The target was a bacterial nucleotidyltransferase with this sequence: MIDSIEIVKKQIVDALMPLNPEIIILFGSYAYGVPNKNSDLDICIVEKEYSNKWKEKEKIRKLLNKIDMPMDILNPKLDEFEFYKNEINSVYYDADKKGIWLWKKNS

The starting design was a 78-residue minibinder: SPTRKEKIRRIREMVELYKQLAKDNGLELEMTENNIIVVKADGKVEKVSTIKMGPQDVRYMVEYFIEERKARLRRERQ

Backbone model:
Amino acid sequence: MIDSIEIVKKQIVDALMPLNPEIIILFGSYAYGVPNKNSDLDICIVEKEYSNKWKEKEKIRKLLNKIDMPMDILNPKLDEFEFYKNEINSVYYDADKKGIWLWKKNS
Amino acid sequence: SPTRKEKIRRIREMVELYKQLAKDNGLELEMTENNIIVVKADGKVEKVSTIKMGPQDVRYMVEYFIEERKARLRRERQ
Repeated sequence: MIDSIEIVKKQIVDALMPLNPEIIILFGSYAYGVPNKNSDLDICIVEKEYSNKWKEKEKIRKLLNKIDMPMDILNPKLDEFEFYKNEINSVYYDADKKGIWLWKKNS
Repeated sequence: SPTRKEKIRRIREMVELYKQLAKDNGLELEMTENNIIVVKADGKVEKVSTIKMGPQDVRYMVEYFIEERKARLRRERQ
């Protein structure tokens, strides 16, 4: 199980690199809870810019398609993530404070 | 974290919620028994998998198809 999740983490990072993401975070039960067979992988991918949220989500979903697991994907722009990550009621707060950071771009 | 079945049910609820908005904008929106979202407009059919999709994505998807249809119709008028 541990080896399996570490493989999936690497697969996610490798699959998303074509988007040149700013940040990739694993959050939710796989990061700080107790996942079960019905749990989604909770992924936050932060990009600097894109023109349409759904069109970009579809691009992300296609890149992740070969990973045969259900996922909940948040795709904020960088400014949206930076603004909301300090808002206690925001899902981005939990991702930022309790998530497992899979990727952080070197500025 | 909700079960996969609960997430699918919530997606289906969102599809029902947005059916009228879609219809008012020239789209037919439905979700099949196999959990595929079908968007029909102007004789075209788009199928959207609900795998790797959350309930809030239904709104983003519907808004995109509405705007894409508007853009297409403007181009056809030129």

The site combined a helical stretch of the target, bearing K53, W54, K57, E58 and R61, with the strand from M71 to I73 and an acidic patch at D40 and D42. The binder's V48, M53, D57, Y60, M61 and Y64 gathered around target W54, while its R4 and K7 reached toward target P70 and D40. All structures and binding changes described here came from a computer model judging predicted interfaces, and none was measured.

The first candidate was M53Q, in a binder loop where the methionine lay against target W54. It was predicted to bind far more weakly than the starting design, which remained the running best. The model found no reliable placement for the variant. Glutamine is about as long as methionine but ends in a polar amide, probably a poor partner for the tryptophan ring.

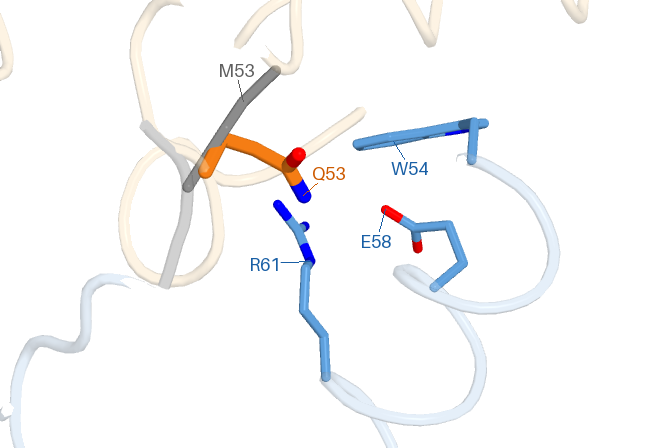
M53Q overlaid on the earlier pose near target W54, E58 and R61, with the old side chain gray, the new one orange and target residues blue. Only one of the repeated predictions is pictured each time, with dashes for its possible hydrogen bonds; some don't hold up in repeat predictions, and the text doesn't count them.

M53D replaced the same methionine with a short, charged side chain. This candidate was also expected to be a much weaker binder, and its pose was again uncertain. Taken together, the two changes suggested that this spot beside target W54 needed a nonpolar group.

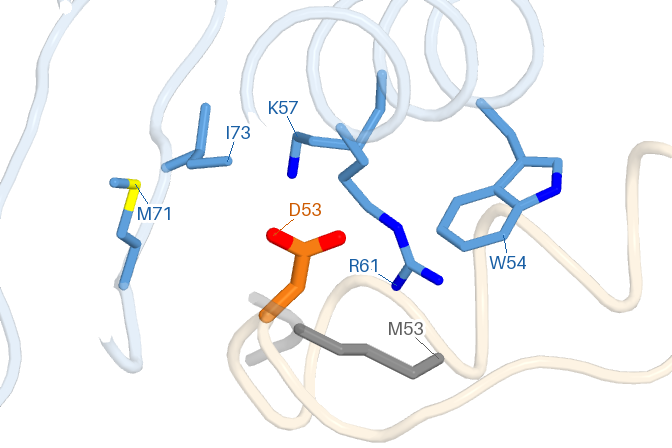
M53D overlaid on the earlier pose, with target W54, K57, R61, M71 and I73.

I51N changed a nearby loop isoleucine that had no consistent contact with the target. The candidate was predicted to bind more tightly and became the running best. N51 hydrogen-bonded to target N65 and, through its backbone, to target R61, while binder D57 now packed against target K57. A small polar residue may have suited this polar edge better than a branched hydrocarbon.

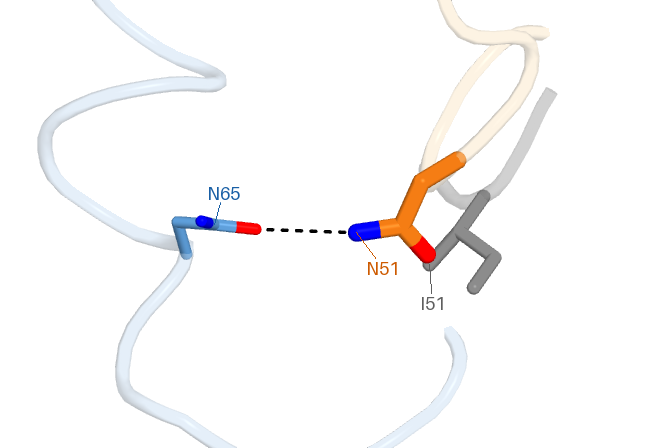
I51N beside target N65.

K52S shortened a binder lysine that rested on target L64 and M71 and hydrogen-bonded to the backbone of target I67 and M69. Weaker binding was predicted, so the lysine stayed. Serine instead touched target I73 and formed a backbone hydrogen bond with it, and binder N51 lost its bond to target N65. Lysine offers a greasy stem with a hydrogen-bonding tip, and serine was probably too short to do both jobs.

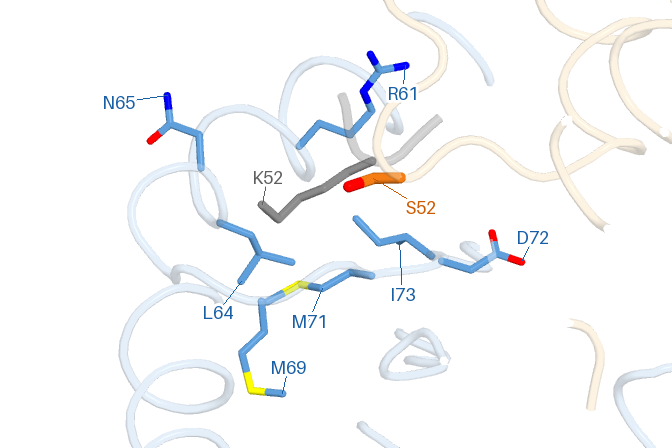
K52S among target R61, L64, N65, M69, M71, D72 and I73.

G54H added a side chain to a binder loop glycine that only grazed target D72. The result was expected to be a weaker binder and was set aside. Histidine did pack against D72, but the added contact may have come at the price of crowding, or of a backbone shape that glycine adopts more easily.

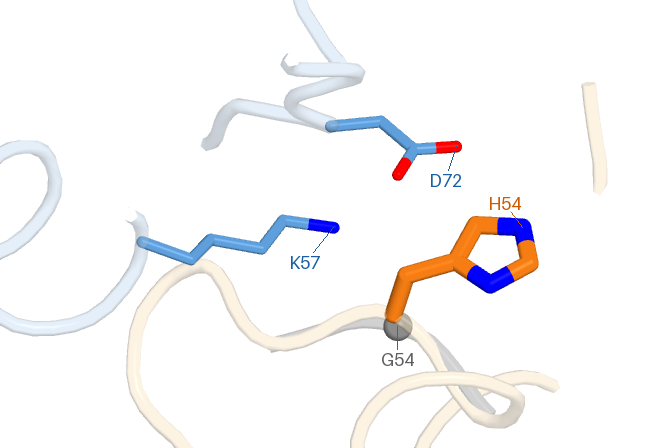
G54H with target K57 and D72.

S1G altered the binder's first residue, which hydrogen-bonded to target D42. Predicted binding was essentially unchanged, and the running best kept its serine. Glycine gave up the bond and just brushed target S29. A hydrogen bond at a chain end, where motion and water compete with it, was probably worth little.

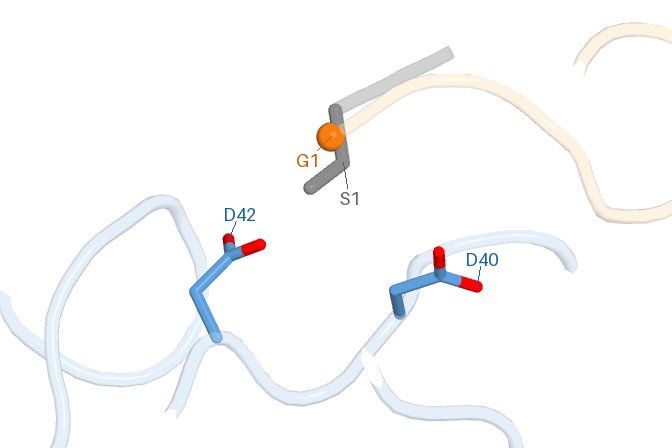
S1G near target D40 and D42.

T3S/V48Y changed two binder residues: T3, in the first helix, lay against target N38, and V48, in the third strand, lay against target W54. The pair was expected to make a stronger binder and was carried forward with I51N as the running best. S3 scarcely reached N38, whereas Y48 covered both W54 and target E58. Binder R4 gained a backbone hydrogen bond with N38, a salt bridge with target D40 and packing on target P70, although N51 lost its bonds to target R61 and N65. The broader aromatic surface was a plausible source of the gain, but neither change was tested alone.

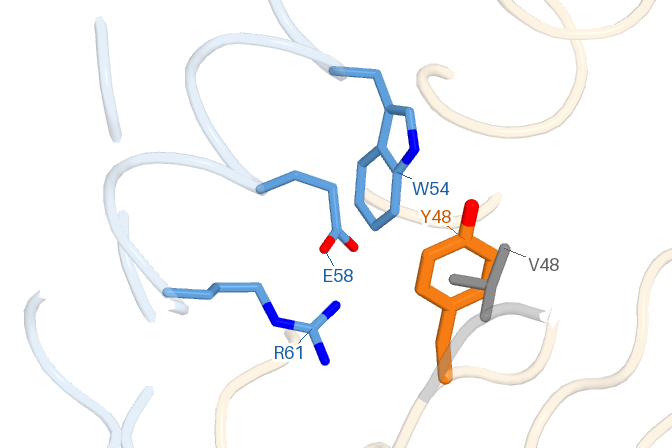
V48Y with target W54, E58 and R61.

G54I returned to the binder glycine at the edge of target D72. The candidate was predicted to bind far more weakly and was dropped. The pose shifted, placing I54 against target E80, Y84 and Y92. Binder R4 lost its hydrogen bond to the backbone of target M71, and binder K7 lost its contacts with target D40 and its salt bridge with D42. The original arrangement apparently could not accommodate a branched side chain here.

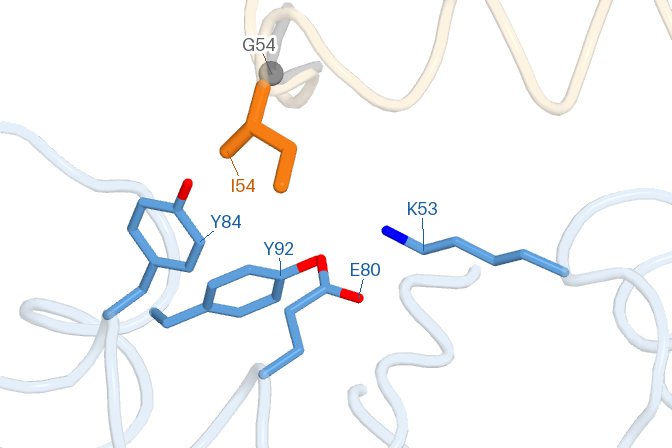
G54I with the earlier binder laid onto the new pose, showing target K53, E80, Y84 and Y92.

I11L swapped isomers in the binder's first helix, at a position with no regular target contact. This candidate was expected to be a weaker binder, so I11 remained. Leucine made no lasting contact either, yet binder R4 lost its bond to target M71, and binder K7 lost its salt bridges with target D42 and D72. The change may have nudged the helix that presented these residues.

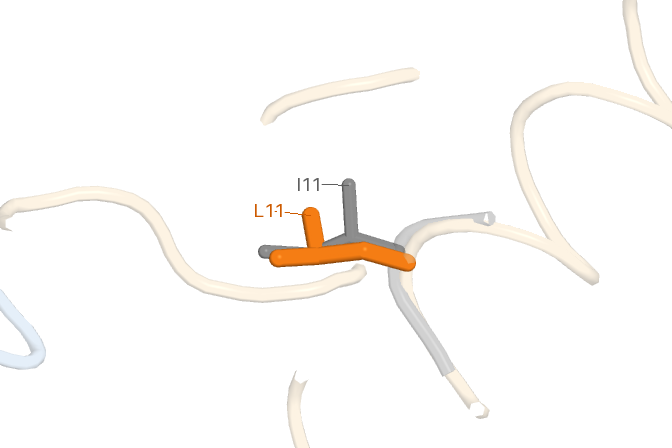
I11L, with no target residue close enough to draw.

D57N neutralized an aspartate in the binder's second helix. That residue packed against target W54 and K57 and formed a salt bridge with K57, though it also sat near the like charge of target D72. The model predicted weaker binding, and the change was not kept. Asparagine still touched K57 but lost the salt bridge and the W54 contact, and the backbone hydrogen bonds from binder N51 and M53 to target M71 disappeared. The attraction to K57 seemed to outweigh any repulsion from D72.

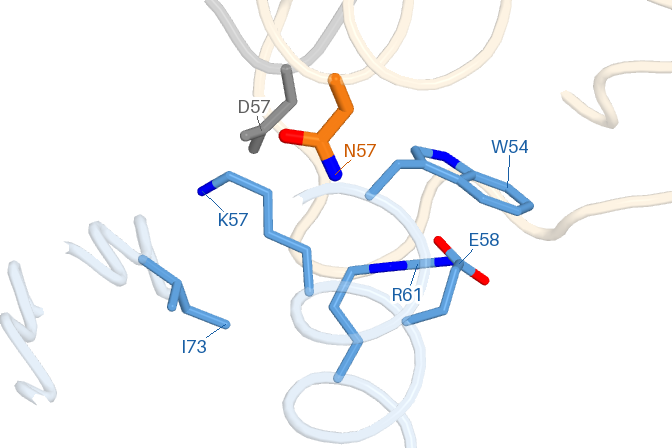
D57N among target W54, K57, E58, R61 and I73.

G54I/A71E paired isoleucine at the binder glycine near target D72 with a change at binder A71, a second-helix residue with no stable target contact. A much weaker binder was expected, leaving the running best in place. The pose differed, with I54 on target E80 and Y84 and E71 making no consistent contact. G54I alone had fared similarly, so it was probably enough to explain the loss.

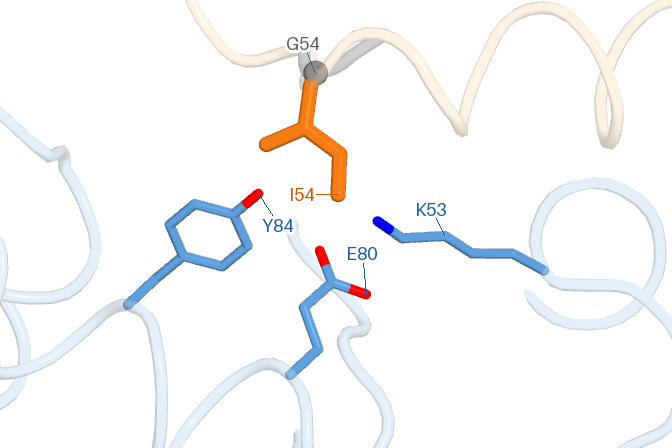
G54I from the G54I/A71E candidate, with the earlier binder laid onto the new pose, showing target K53, E80 and Y84.

T32D put a charge in the binder's first strand, where threonine had no sustained contact with the target. The candidate was predicted to bind about as tightly as the running best and did not replace it. Aspartate also stayed clear of the target, which likely explained the indifference.

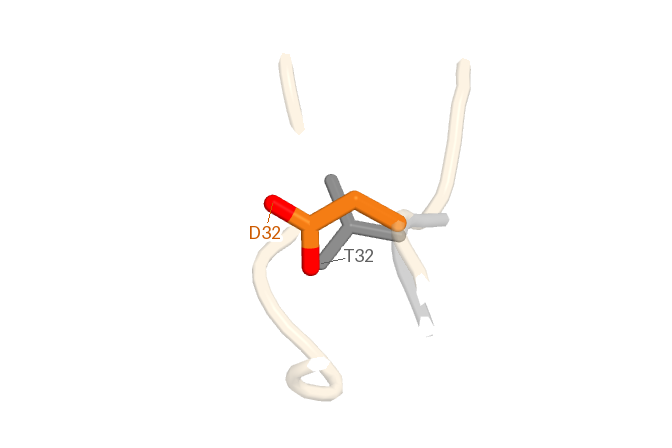
T32D, with no target residue within drawing range.

D57W placed a large aromatic ring where the binder's aspartate had met target W54 and paired with target K57. It was predicted to bind more weakly and was discarded. Tryptophan packed against target W54, K57, R61 and I73 and hydrogen-bonded to the I73 backbone. However, the salt bridge was gone, as were the backbone bonds from binder S49 to target R61 and from binder M53 to target M71. As with D57N, losing the charge and disturbing the loop probably mattered, and wider contact did not compensate.

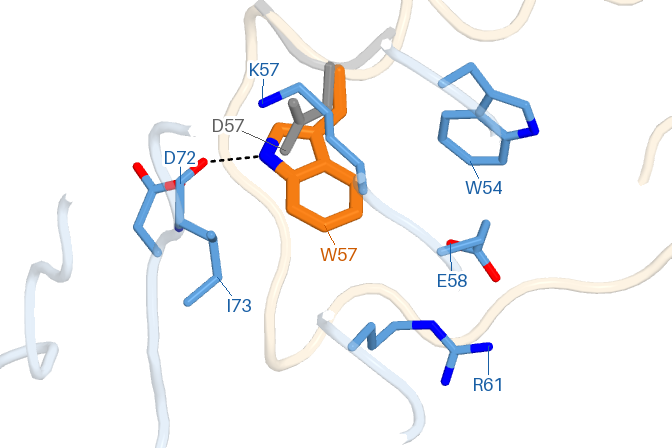
D57W among target W54, K57, E58, R61, D72 and I73.

R4A/G54A changed both the binder glycine near target D72 and the binder arginine that packed on target D40 and P70, formed a salt bridge with D40 and hydrogen-bonded to the backbone of target N38 and M71. The combination was expected to be a far weaker binder and was rejected. A4 made no dependable contact, A54 still only skimmed D72, and binder K7 lost contacts with target D40, D42 and D72. The first helix appeared to have lost its grip, though the effects of the two changes could not be separated.

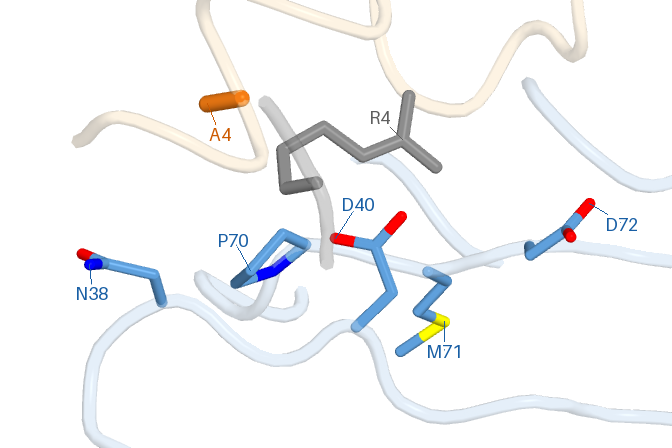
R4A with target N38, D40, P70, M71 and D72.

E46K/G54I reversed a charge in the binder's third strand, at a residue with no regular target contact, and again replaced the glycine beside target D72. Much weaker binding was predicted, and neither change was kept. K46 found no steady partner, and the pose shifted to put I54 on target Y84. Binder S1, R4 and K7 all lost contacts. The resemblance to G54I alone pointed to the isoleucine as the likely cause.

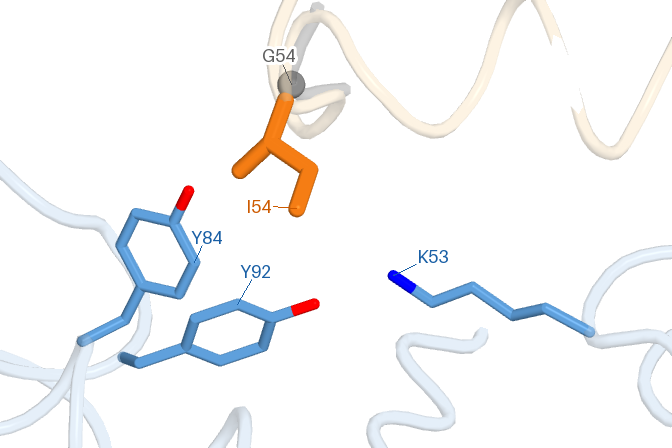
G54I from the E46K/G54I candidate, with the earlier binder laid onto the new pose, showing target K53, Y84 and Y92.

R4G/Y64F removed the binder arginine's side chain from target D40, P70 and M71, and took the hydroxyl off a binder tyrosine lying against target N52, W54 and K55. This candidate was expected to be a weaker binder and was not adopted. F64 kept the tyrosine's contacts, but G4 retained only the backbone bond with target N38, and binder K7 lost its salt bridges with target D42 and D72. The missing arginine was the likelier cause, although no candidate isolated it.

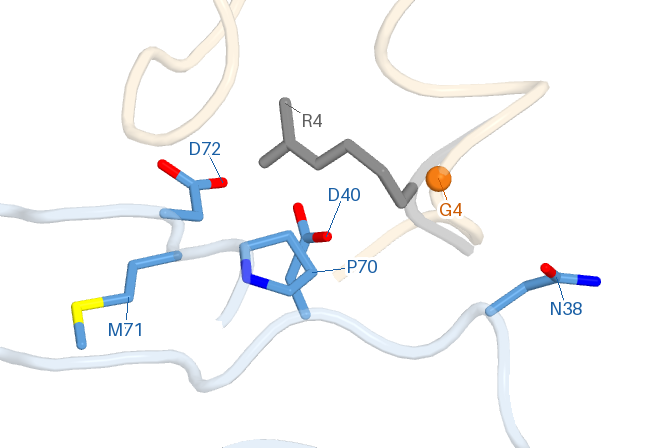
R4G with target N38, D40, P70, M71 and D72.

R4M/G54P put an uncharged chain in place of the arginine paired with target D40, and a rigid proline in place of the glycine near target D72. It was predicted to bind far more weakly, so the running best stood. The pose moved: M4 had no consistent contact, P54 lightly touched target K53, L74, V91 and Y92, and binder K7 lost contacts with target D40, D42 and D72. Either the lost charge or the constrained loop could have been responsible.

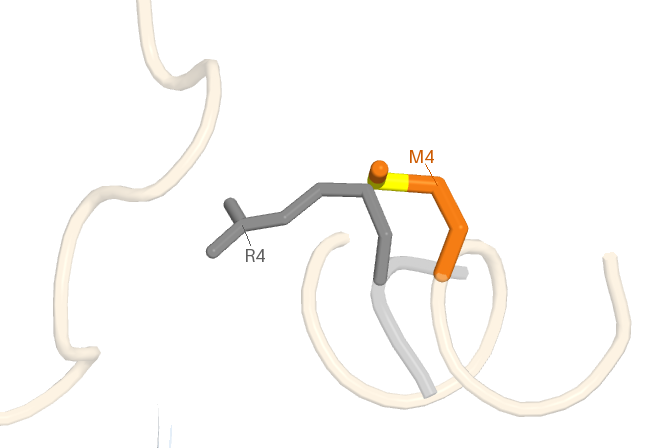
R4M with the earlier binder laid onto the new pose and no target residue near enough to draw.

The best design overall carried T3S/V48Y/I51N. It had a confidently modelled interface and was predicted to bind far more tightly than the starting design. Its sequence was: SPSRKEKIRRIREMVELYKQLAKDNGLELEMTENNIIVVKADGKVEKYSTNKMGPQDVRYMVEYFIEERKARLRRERQ

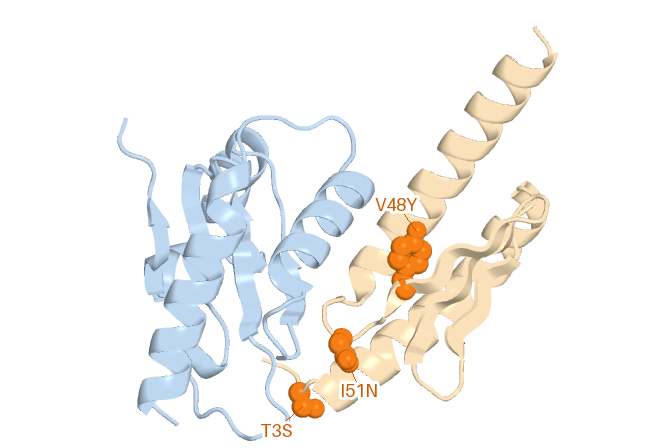
The whole final complex, with the target pale blue, the binder pale orange and the side chains that differ from the start as orange spheres.

For this target, the predictions favored surrounding W54 with nonpolar and aromatic binder side chains: M53, M61, Y64 and Y48, the last introduced together with S3. They favored an acid at binder position 57 to pair with target K57, and basic residues at positions 4 and 7 facing target D40, D42 and D72, although R4 was only ever changed in combination. In the binder loop, they favored asparagine over isoleucine at 51, a long lysine at 52 to reach the backbone of target I67 and M69, and glycine at 54, with the loop's backbone hydrogen-bonded to target M71.

The changes to avoid, by these predictions, were polar residues at binder position 53, a short side chain at 52, bulk at 54 and loss of the charge at 57. Binder positions 1 and 32 tolerated the changes tried, but position 11 preferred isoleucine to leucine despite having no steady target contact. Extra contacts did not improve predicted binding when they came at the expense of the salt bridges and backbone hydrogen bonds already in place.